The target is the Ig-like C2-type domain of human V-set and transmembrane domain-containing protein 5.

Target sequence: YIPQATINATVKEDILLSVEYSCHGVPTIEWTYSSNWGTQKIVEWKPGTQANISQSHKDRVCTFDNGSIQLFSVGVRDSGYYVITVTERLGSSQFGTIVLHVS

Starting minibinder: QQVVLLTPSRAVKSADGDVELYLAIFRPDPDRPLLFIKVRRGDESESYLVPGDDPDRAVFEGQEIDLRRGSRFTLTVRGYSFEAEIQ

Predicted complex (target, then binder):
């Protein structure tokens, strides 16, 4: 069992994928997007440093130190599954998922 | 306004290296599970989301995976083999 949430949005909305994590030290945070078209990494960062945002989401994503991301101006093609991974330096990982429906 | 609280998961290590496997099962539709697969080596990782074709089954790169609690299987990802158990 892994926690998940569902967000319903309309085209051109700005959407916050809101999460909260707790861990020791400074983790690496990653968001992975999946749809019928495939799976890809959206962004990866350590809190307090500059995020490495994939070209597909460049200028469309803002990151927050709590692990949340904001997607700007969503479209129907943004519908799908978003998985956050929080990995501690010693290899421990935490996961969460958000389902986004855009119409 | 939901805030998703994250749940810890244990890695499964490859038989011959420092490659880690993480598995998670999401059920946004009870009849169509999603298997999340993450393989990590140091700072490099790859992730896959595999839709199941029935409530208890997913197929990843020709490998049939029984998603029922307690199932045990060998999974090959990126050329690395892992011995896994659901939950």
């Amino acid at each position: 069992y892994i926690p998940q949430a569902t967000i319903n949005a309309t085209v051109k909305e700005d959407i916050l994928l809101s999460v909260e994590y707790s861990c020791h030290g400074v983790p690496t945070i990653e968001w992975t997007y999946s749809s019928n078209w495939g799976t890809q990494k959206i962004v990866e960062w350590k809190p307090g440093t500059q995020a490495n945002i994939s070209q597909s989401h460049k200028d469309r994503v803002c990151t927050f130190d709590n692990g949340s991301i904001q997607l700007f101006s969503v479209g129907v093609r943004d519908s799908g599954y978003y998985v956050i991974t929080v990995t501690e330096r010693l290899g421990s990982s935490q996961f969460g998922t958000i389902v986004l429906h855009v119409s | 306004q939901q805030v998703v609280l994250l749940t810890p998961s244990r890695a499964v290590k490859s038989a011959d290296g420092d490659v880690e496997l993480y598995l998670a099962i999401f059920r946004p539709d009870p009849d169509r599970p999603l298997l999340f697969i993450k393989v990590r080596r140091g700072d490099e990782s790859e992730s896959y989301l595999v839709p199941g074709d029935d409530p208890d089954r997913a197929v990843f790169e020709g490998q049939e995976i029984d998603l029922r609690r307690g199932s045990r299987f060998t999974l090959t990802v990126r050329g690395y083999s892992f011995e896994a158990e659901i939950q």

All structures and effects described here come from computation, and none has been measured in an experiment.

The first mutant changes the binder's Thr7 to Arg. Thr7 sits in the first strand and makes a backbone hydrogen bond with the target's Phe95. The model suggests that the edit leaves affinity lower than before, and it cannot place the mutant with confidence. Arginine could make the same backbone bond, so the trouble may be the loss of threonine's compact, strand-favoring shape.

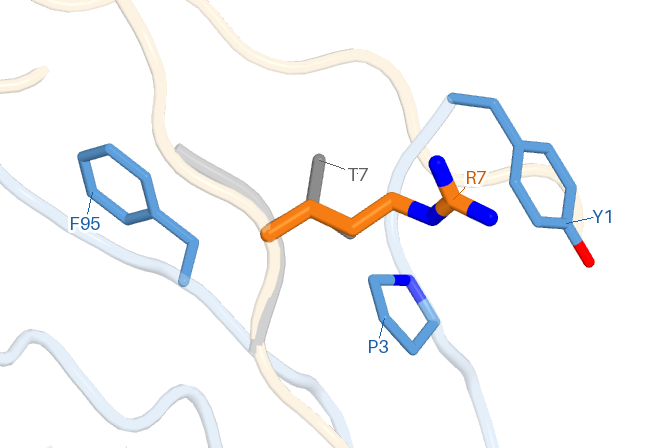
Thr7 to Arg near the target's Tyr1, Pro3 and Phe95, with the old side chain in gray, the new one in orange and target residues in blue. Here and below, any dashes link polar atoms that lie close in one sampled model; only those that persist from model to model count as bonds in the text.

Next comes Arg27 to Pro, in a binder loop that only grazes the target's Gln4. Carrying it, the binder is predicted to bind less well than the current lead, still the starting design. No reliable pose emerges. Proline restricts the backbone and removes its amide hydrogen, which this loop may not tolerate.

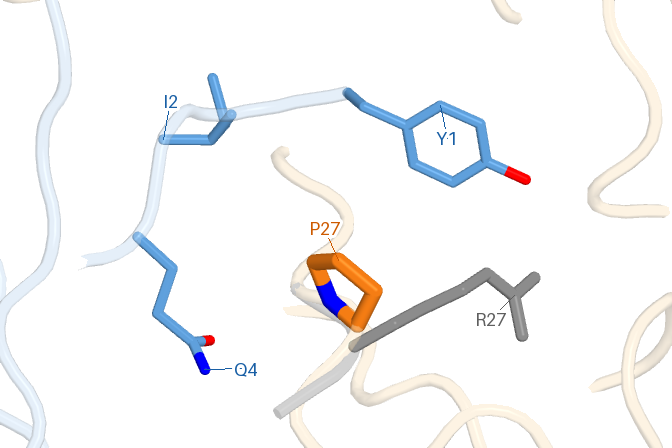
Arg27 to Pro, with the target's Tyr1, Ile2 and Gln4.

Two binder edits now arrive together, Pro8 to Arg and Ala24 to Pro. Pro8, in the first strand, brushes the target's Ser93 and Gln94, while Ala24, in a loop, brushes its Ile2. With both in place, the binder appears in the model to outbind the current lead, and it takes over. Arg8 forms a salt bridge with the target's Glu88, hydrogen-bonds to the backbone of Ser22 and packs against Gln94. Pro24 settles against the target's Ile2 and Phe95. Charge pairing and nonpolar packing are both plausible gains, but the credit cannot be divided.

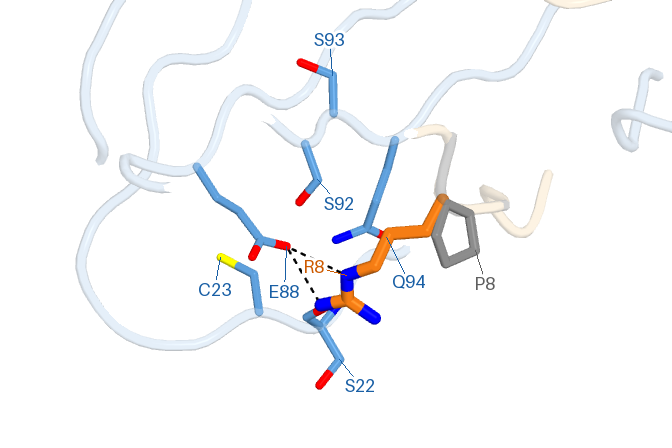
Pro8 to Arg, with the target's Ser22, Glu88, Ser93 and Gln94.

The following mutant pairs Arg8 to Pro with Val50 to Pro. Arg8 holds the target's Ser22, Glu88 and Gln94, whereas Val50, in the binder's fourth strand, has no lasting target contact. The computed outcome is a large loss of binding, with no trustworthy pose. The salt bridge is no longer possible, and two strands each receive a residue poorly suited to sheet hydrogen bonding. Either edit could be responsible.

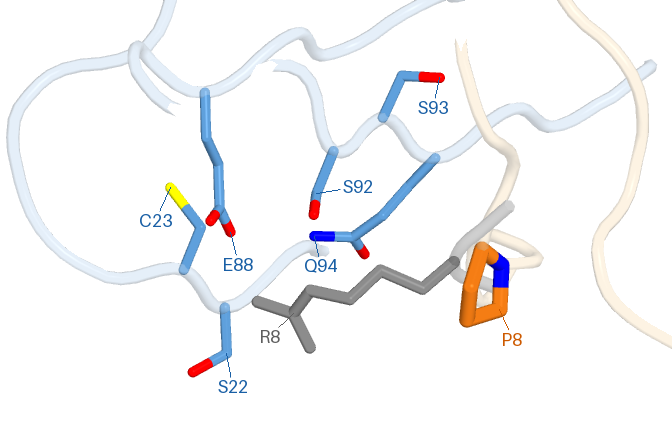
Arg8 to Pro, with the target's Ser22, Glu88 and Gln94.

Pro24 to Glu alters the binder loop residue resting on the target's Ile2 and Phe95. The predicted call is reduced binding. Glu24 still reaches both, but the binder's Phe26 loses the target's Gly96 and its Phe36 loses Thr32, and new hydrogen bonds elsewhere do not compensate. A rigid, nonpolar ring probably suits this greasy patch better than a flexible carboxylate.

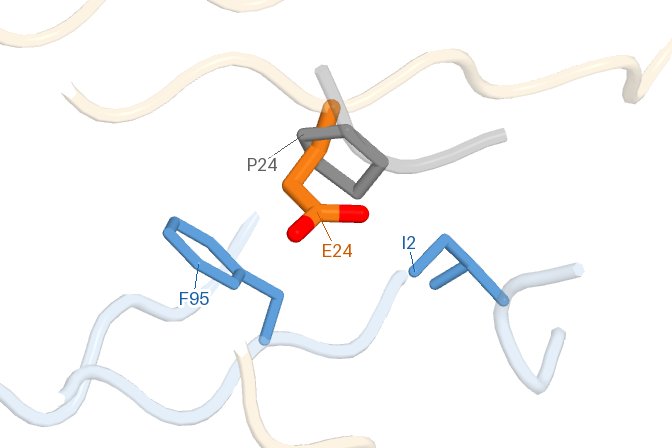
Pro24 to Glu, with the target's Ile2 and Phe95.

Another mutant combines Arg10 to Leu with Leu34 to Trp. Arg10, in the binder's first strand, skims the target's Gly91, and Leu34, in the third, packs against Tyr81. What this pair does to modelled binding is reduce it. Leu10 finds no steady partner, and Trp34 stays on the target's Tyr81. The binder's Phe26 trades the target's Val83 and Gly96 for Tyr81. The bulky indole may be rearranging its neighbors, although neither edit is tested alone.

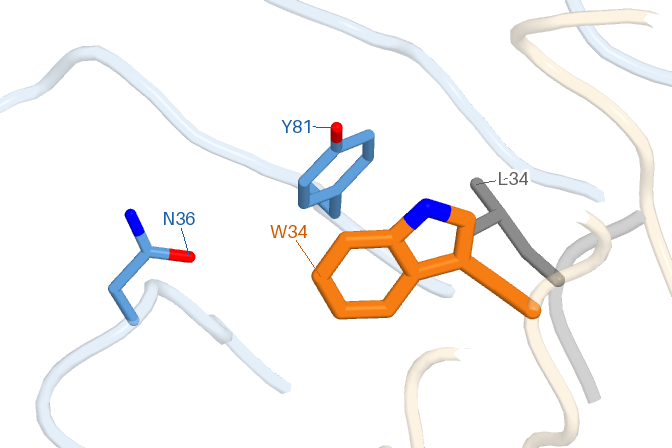
Leu34 to Trp, with the target's Asn36 and Tyr81.

Ile25 to Val comes paired with Leu34 to Pro. The binder's Ile25 is a loop residue in light contact with the target's Tyr1 and Ile2, and its Leu34 lies on Tyr81. The model suggests that these edits leave affinity far lower, and it finds no convincing pose. Proline within a strand is a natural suspect, but the trimmed side chain at position 25 may also matter.

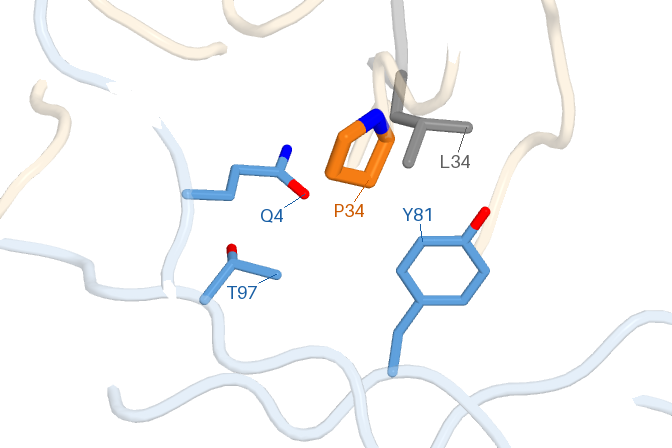
Leu34 to Pro, with the target's Gln4, Tyr81 and Thr97.

Ala11 to Glu changes a binder loop residue whose backbone hydrogen-bonds with that of the target's Gly91. Carrying the edit, the binder is impaired in predicted binding. Glu11 keeps no consistent contact with the target. A small side chain probably lets the two backbones approach in a way that a longer, charged one does not.

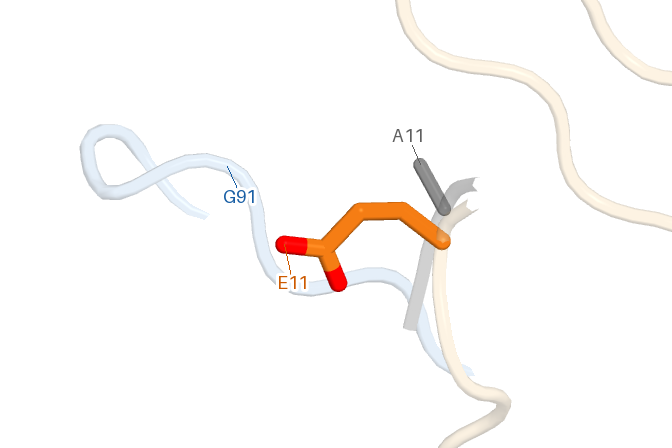
Ala11 to Glu, with the target's Gly91.

In the binder's second strand, the edit is Tyr22 to Ile. The tyrosine packs against the target's Ser92, Ser93 and Phe95 and hydrogen-bonds to Ser93. With isoleucine in place, the binder is predicted to fall far short of the current lead, and its placement becomes uncertain. Isoleucine has neither the broad ring nor the hydroxyl, and this partly polar, partly aromatic surface likely uses both.

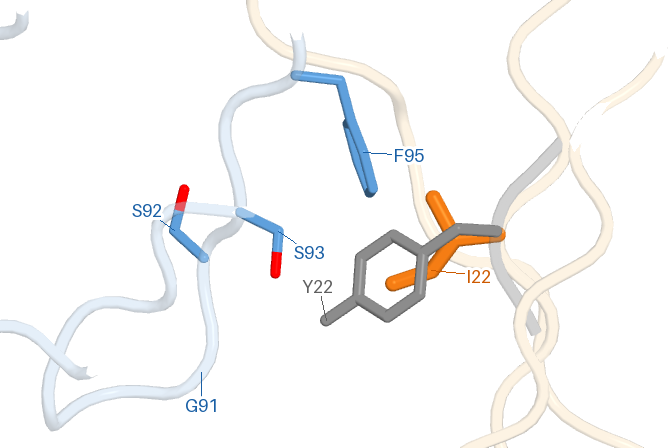
Tyr22 to Ile, with the target's Gly91, Ser92, Ser93 and Phe95.

Ile25 to Thr returns to the binder loop position that just reaches the target's Tyr1 and Ile2. The computed result is a large loss in target engagement, without a dependable pose. Such faint contacts do not explain it. Both mutants that shrink Ile25 fare badly, so its hydrophobic bulk may support the binder's own loop.

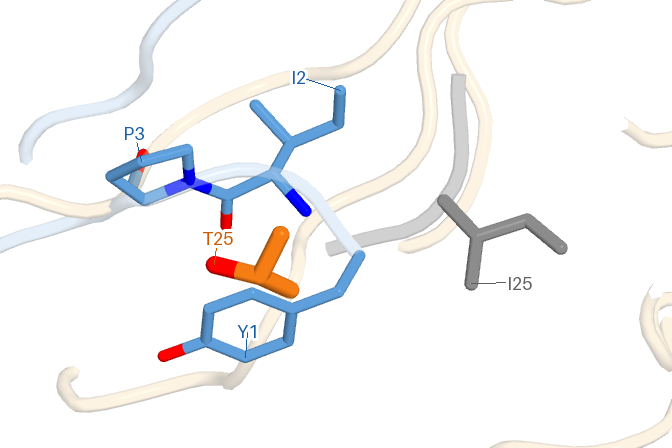
Ile25 to Thr, with the mutant overlaid on the earlier design's pose beside the target's Tyr1, Ile2 and Pro3.

Leu49 to Val shortens a side chain in the binder's fourth strand that lies against the target's Ser34 and Tyr81. The prediction is essentially no change in binding, so the current lead keeps Leu49. Val49 holds on to the target's Ser34, gives up Tyr81 and adds a backbone hydrogen bond to Thr39. The exchange seems roughly even.

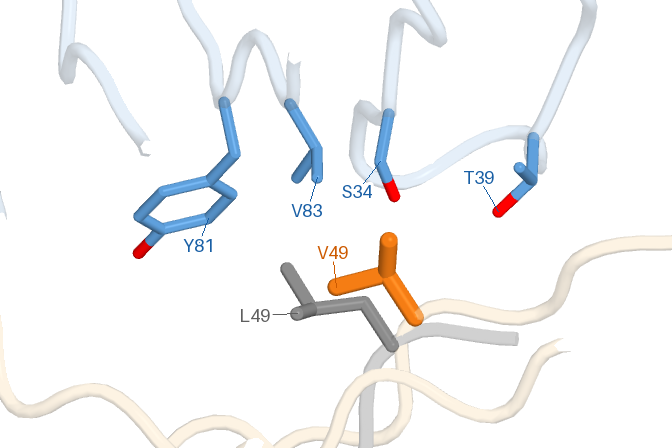
Leu49 to Val, with the target's Ser34, Thr39 and Tyr81.

Phe26 to Ile alters a binder loop residue spanning the target's Ile2, Val83, Gly96 and Thr97. Relative to the current lead, this mutant lowers modelled binding. Ile26 retains the target's Ile2 and Thr97 but misses Val83 and Gly96. Being hydrophobic is apparently not enough here, since the flat ring covers more surface.

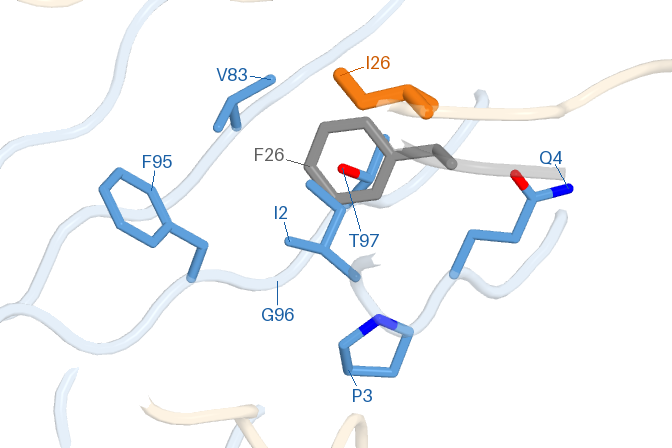
Phe26 to Ile, with the target's Ile2, Val83, Gly96 and Thr97.

Next is Arg40 to Trp, in the binder's third strand, where the arginine both packs against and hydrogen-bonds to the target's Thr87. The model suggests that affinity ends up lower than before. Trp40 makes only glancing contact with the target's Glu30 and Thr87, and the binder's Arg8 shifts its hydrogen bond from Ser22 to Ser92. This polar spot seems to prefer a flexible donor to a stiff ring.

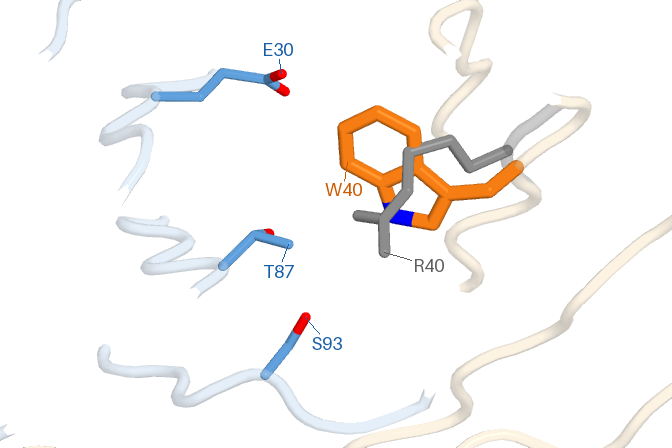
Arg40 to Trp, with the target's Glu30, Thr87 and Ser93.

Val3 to Arg lies in the binder's N-terminal loop, where valine packs against the target's Val19 and Glu20. Carrying this edit, the binder is improved in predicted binding and becomes the current lead. Arg3 preserves that packing and adds a salt bridge to the target's Glu20. Its long stem may stand in for valine while its tip reaches the acid, though the contacts cannot show which feature matters most.

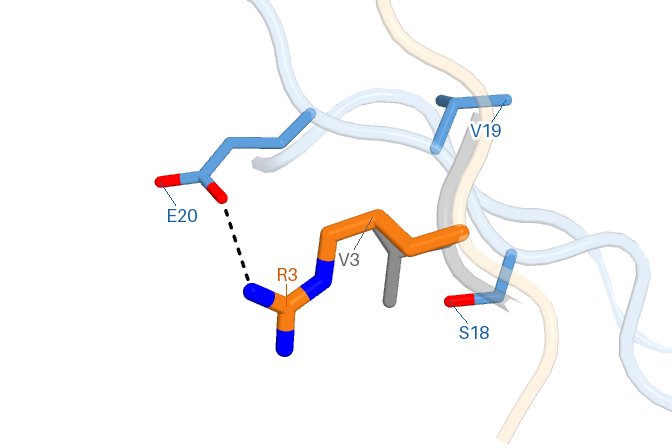
Val3 to Arg, with the target's Ser18, Val19 and Glu20.

Pro28 to Val changes a binder loop residue resting on the target's Tyr81 and Val99. With valine in place, the binder appears to outbind the current lead in the model, and the edit is kept. Val28 stays on the target's Val99 and exchanges Tyr81 for Gln4. Farther away, the binder's Arg8 packs against the target's Glu88, and the binder's Glu20 gains a hydrogen bond to the backbone of Gly91. Releasing proline's constraint may let the whole binder seat itself better.

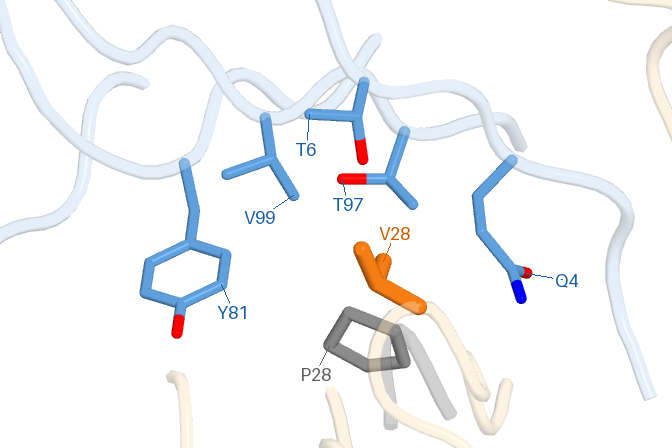
Pro28 to Val, with the target's Gln4, Tyr81 and Val99.

Glu20 to Trp and Lys38 to Gln are then made together. The binder's Glu20, in its second strand, touches the target's Leu90 and bonds to the Gly91 backbone. Its Lys38, in the third, forms a salt bridge with the target's Glu30 and packs against Thr85 and Phe95. The computed outcome is a large loss of binding. Trp20 has no stable target contact, Gln38 only brushes the lysine's former partners, and the binder's Ala11 lets go of Gly91. Polar anchors disappear at both positions, so neither can take the blame alone.

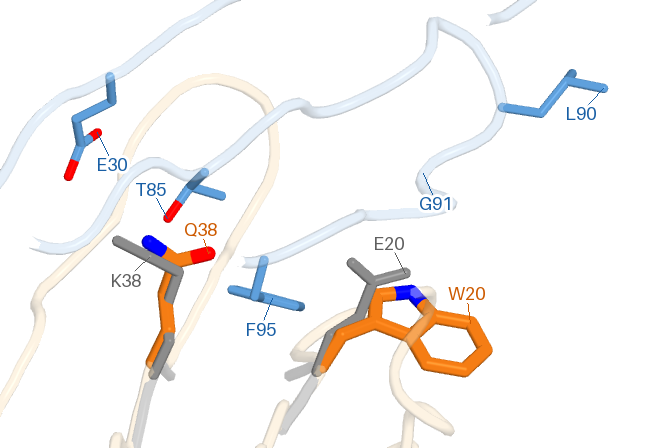
Lys38 to Gln and Glu20 to Trp, with the target's Glu30, Thr85, Leu90, Gly91 and Phe95.

Arg3 to Lys keeps the positive charge on the binder's N-terminal loop. In the current lead, Arg3 packs against the target's Val19 and Glu20, although its salt bridge is no longer evident. The predicted call is sharply reduced binding. Lys3 does form a salt bridge with the target's Glu20, but moves from Val19 to Ser18. The binder's Val4 loses its backbone bond to that glutamate, and its Leu6 loses the target's Ile84 and Val86. Charge alone therefore seems insufficient, and arginine's advantage may lie in how it positions this stretch.

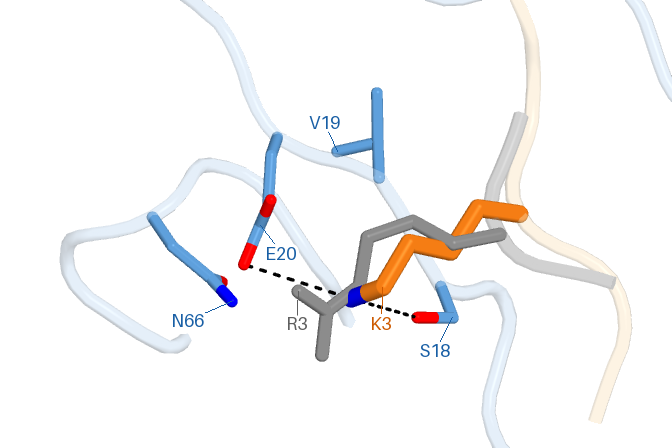
Arg3 to Lys, with the target's Ser18, Val19, Glu20 and Asn66.

Gln1 to Ile replaces the binder's first residue, which hydrogen-bonds to the backbone of the target's Leu16. What this mutant does to modelled binding is reduce it greatly. Ile1 packs against Leu16, but its side chain cannot hydrogen-bond. Again the binder's Val4 loses its backbone bond to the target's Glu20, and Leu6 comes off Ile84 and Val86. The glutamine may pin the N-terminal stretch in place.

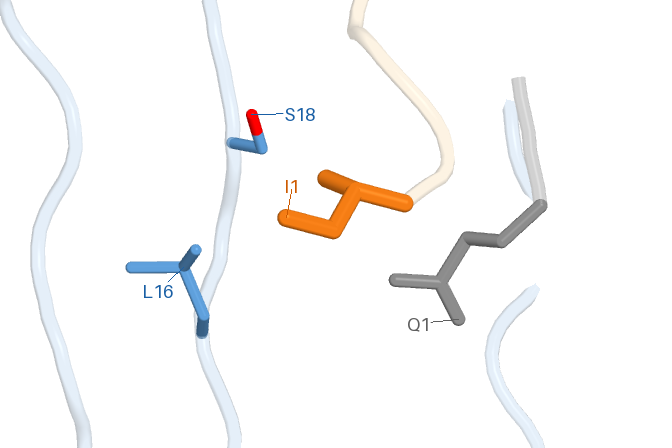
Gln1 to Ile, with the earlier binder overlaid on the mutant's pose beside the target's Leu16 and Ser18.

Glu20 to Asp removes one methylene from the binder side chain that meets the target's Leu90 and Gly91. The model suggests that affinity falls far below that of the current lead. Asp20 makes no steady target contact, and the binder's Ala11 and Tyr22 both stop packing against Gly91. With the charge unchanged, reach is the likely issue. Tryptophan also failed to engage here, so length and a polar tip may both be needed.

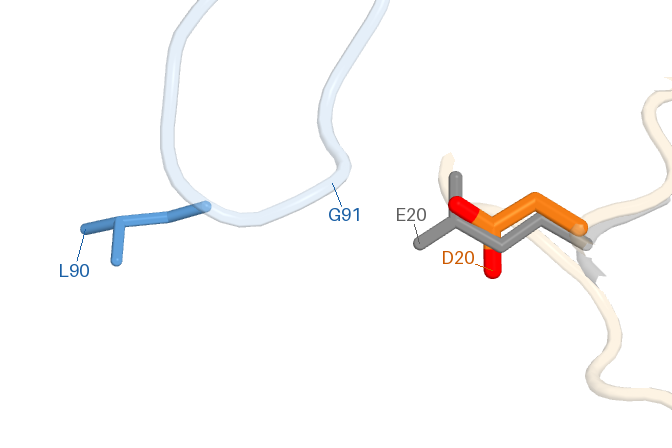
Glu20 to Asp, with the target's Leu90 and Gly91.

The best design overall carries four edits: Val3 to Arg, Pro8 to Arg, Ala24 to Pro and Pro28 to Val. It is predicted to bind far better than the starting design, with a confidently modelled interface.

Final sequence: QQRVLLTRSRAVKSADGDVELYLPIFRVDPDRPLLFIKVRRGDESESYLVPGDDPDRAVFEGQEIDLRRGSRFTLTVRGYSFEAEIQ

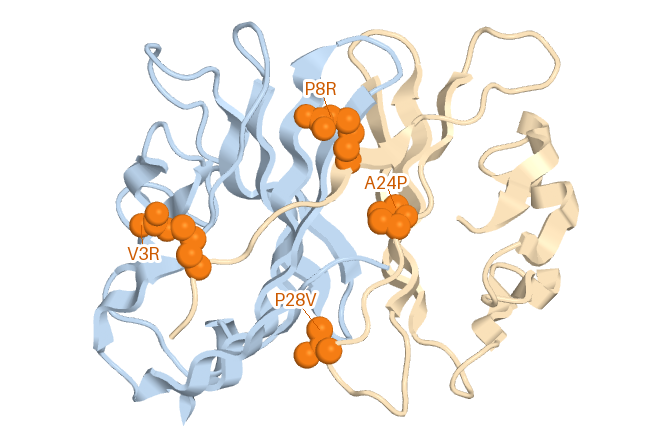
The final complex, with the target in pale blue, the binder in pale orange and side chains that differ from the start as orange spheres.

The predictions favor a binder that pairs its backbone with the target's, using Val4 against the target's Ser18 and Glu20, and Thr7, Ser9 and Ala11 against Phe95, Ser93 and Gly91. Along that run, they prefer threonine at binder position 7 and a small residue at 11. Nonpolar packing surrounds the target's Phe95, supplied by the binder's Leu6, Tyr22, Pro24, Phe26 and Phe36. Aromatic rings do better than isoleucine at 22 and 26, proline does better than glutamate at 24, and valine does better than proline at 28.

Around this center, the model favors polar side chains with enough reach: Gln1 for the target's Leu16 backbone, Arg3 for its Val19 and Glu20, the binder's own Glu20 for Gly91, and Arg40 for Thr87. Arg8 and Lys38 meet the target's Glu88 and Glu30, though both were changed only alongside other edits. Position 49 accepts leucine or valine.

The predictions argue against new prolines in strands or at position 27, against shrinking Ile25, and against trading polar anchors for hydrophobic residues. They also discourage treating like charges as interchangeable, since lysine at 3 and aspartate at 20 each bring a large computed loss.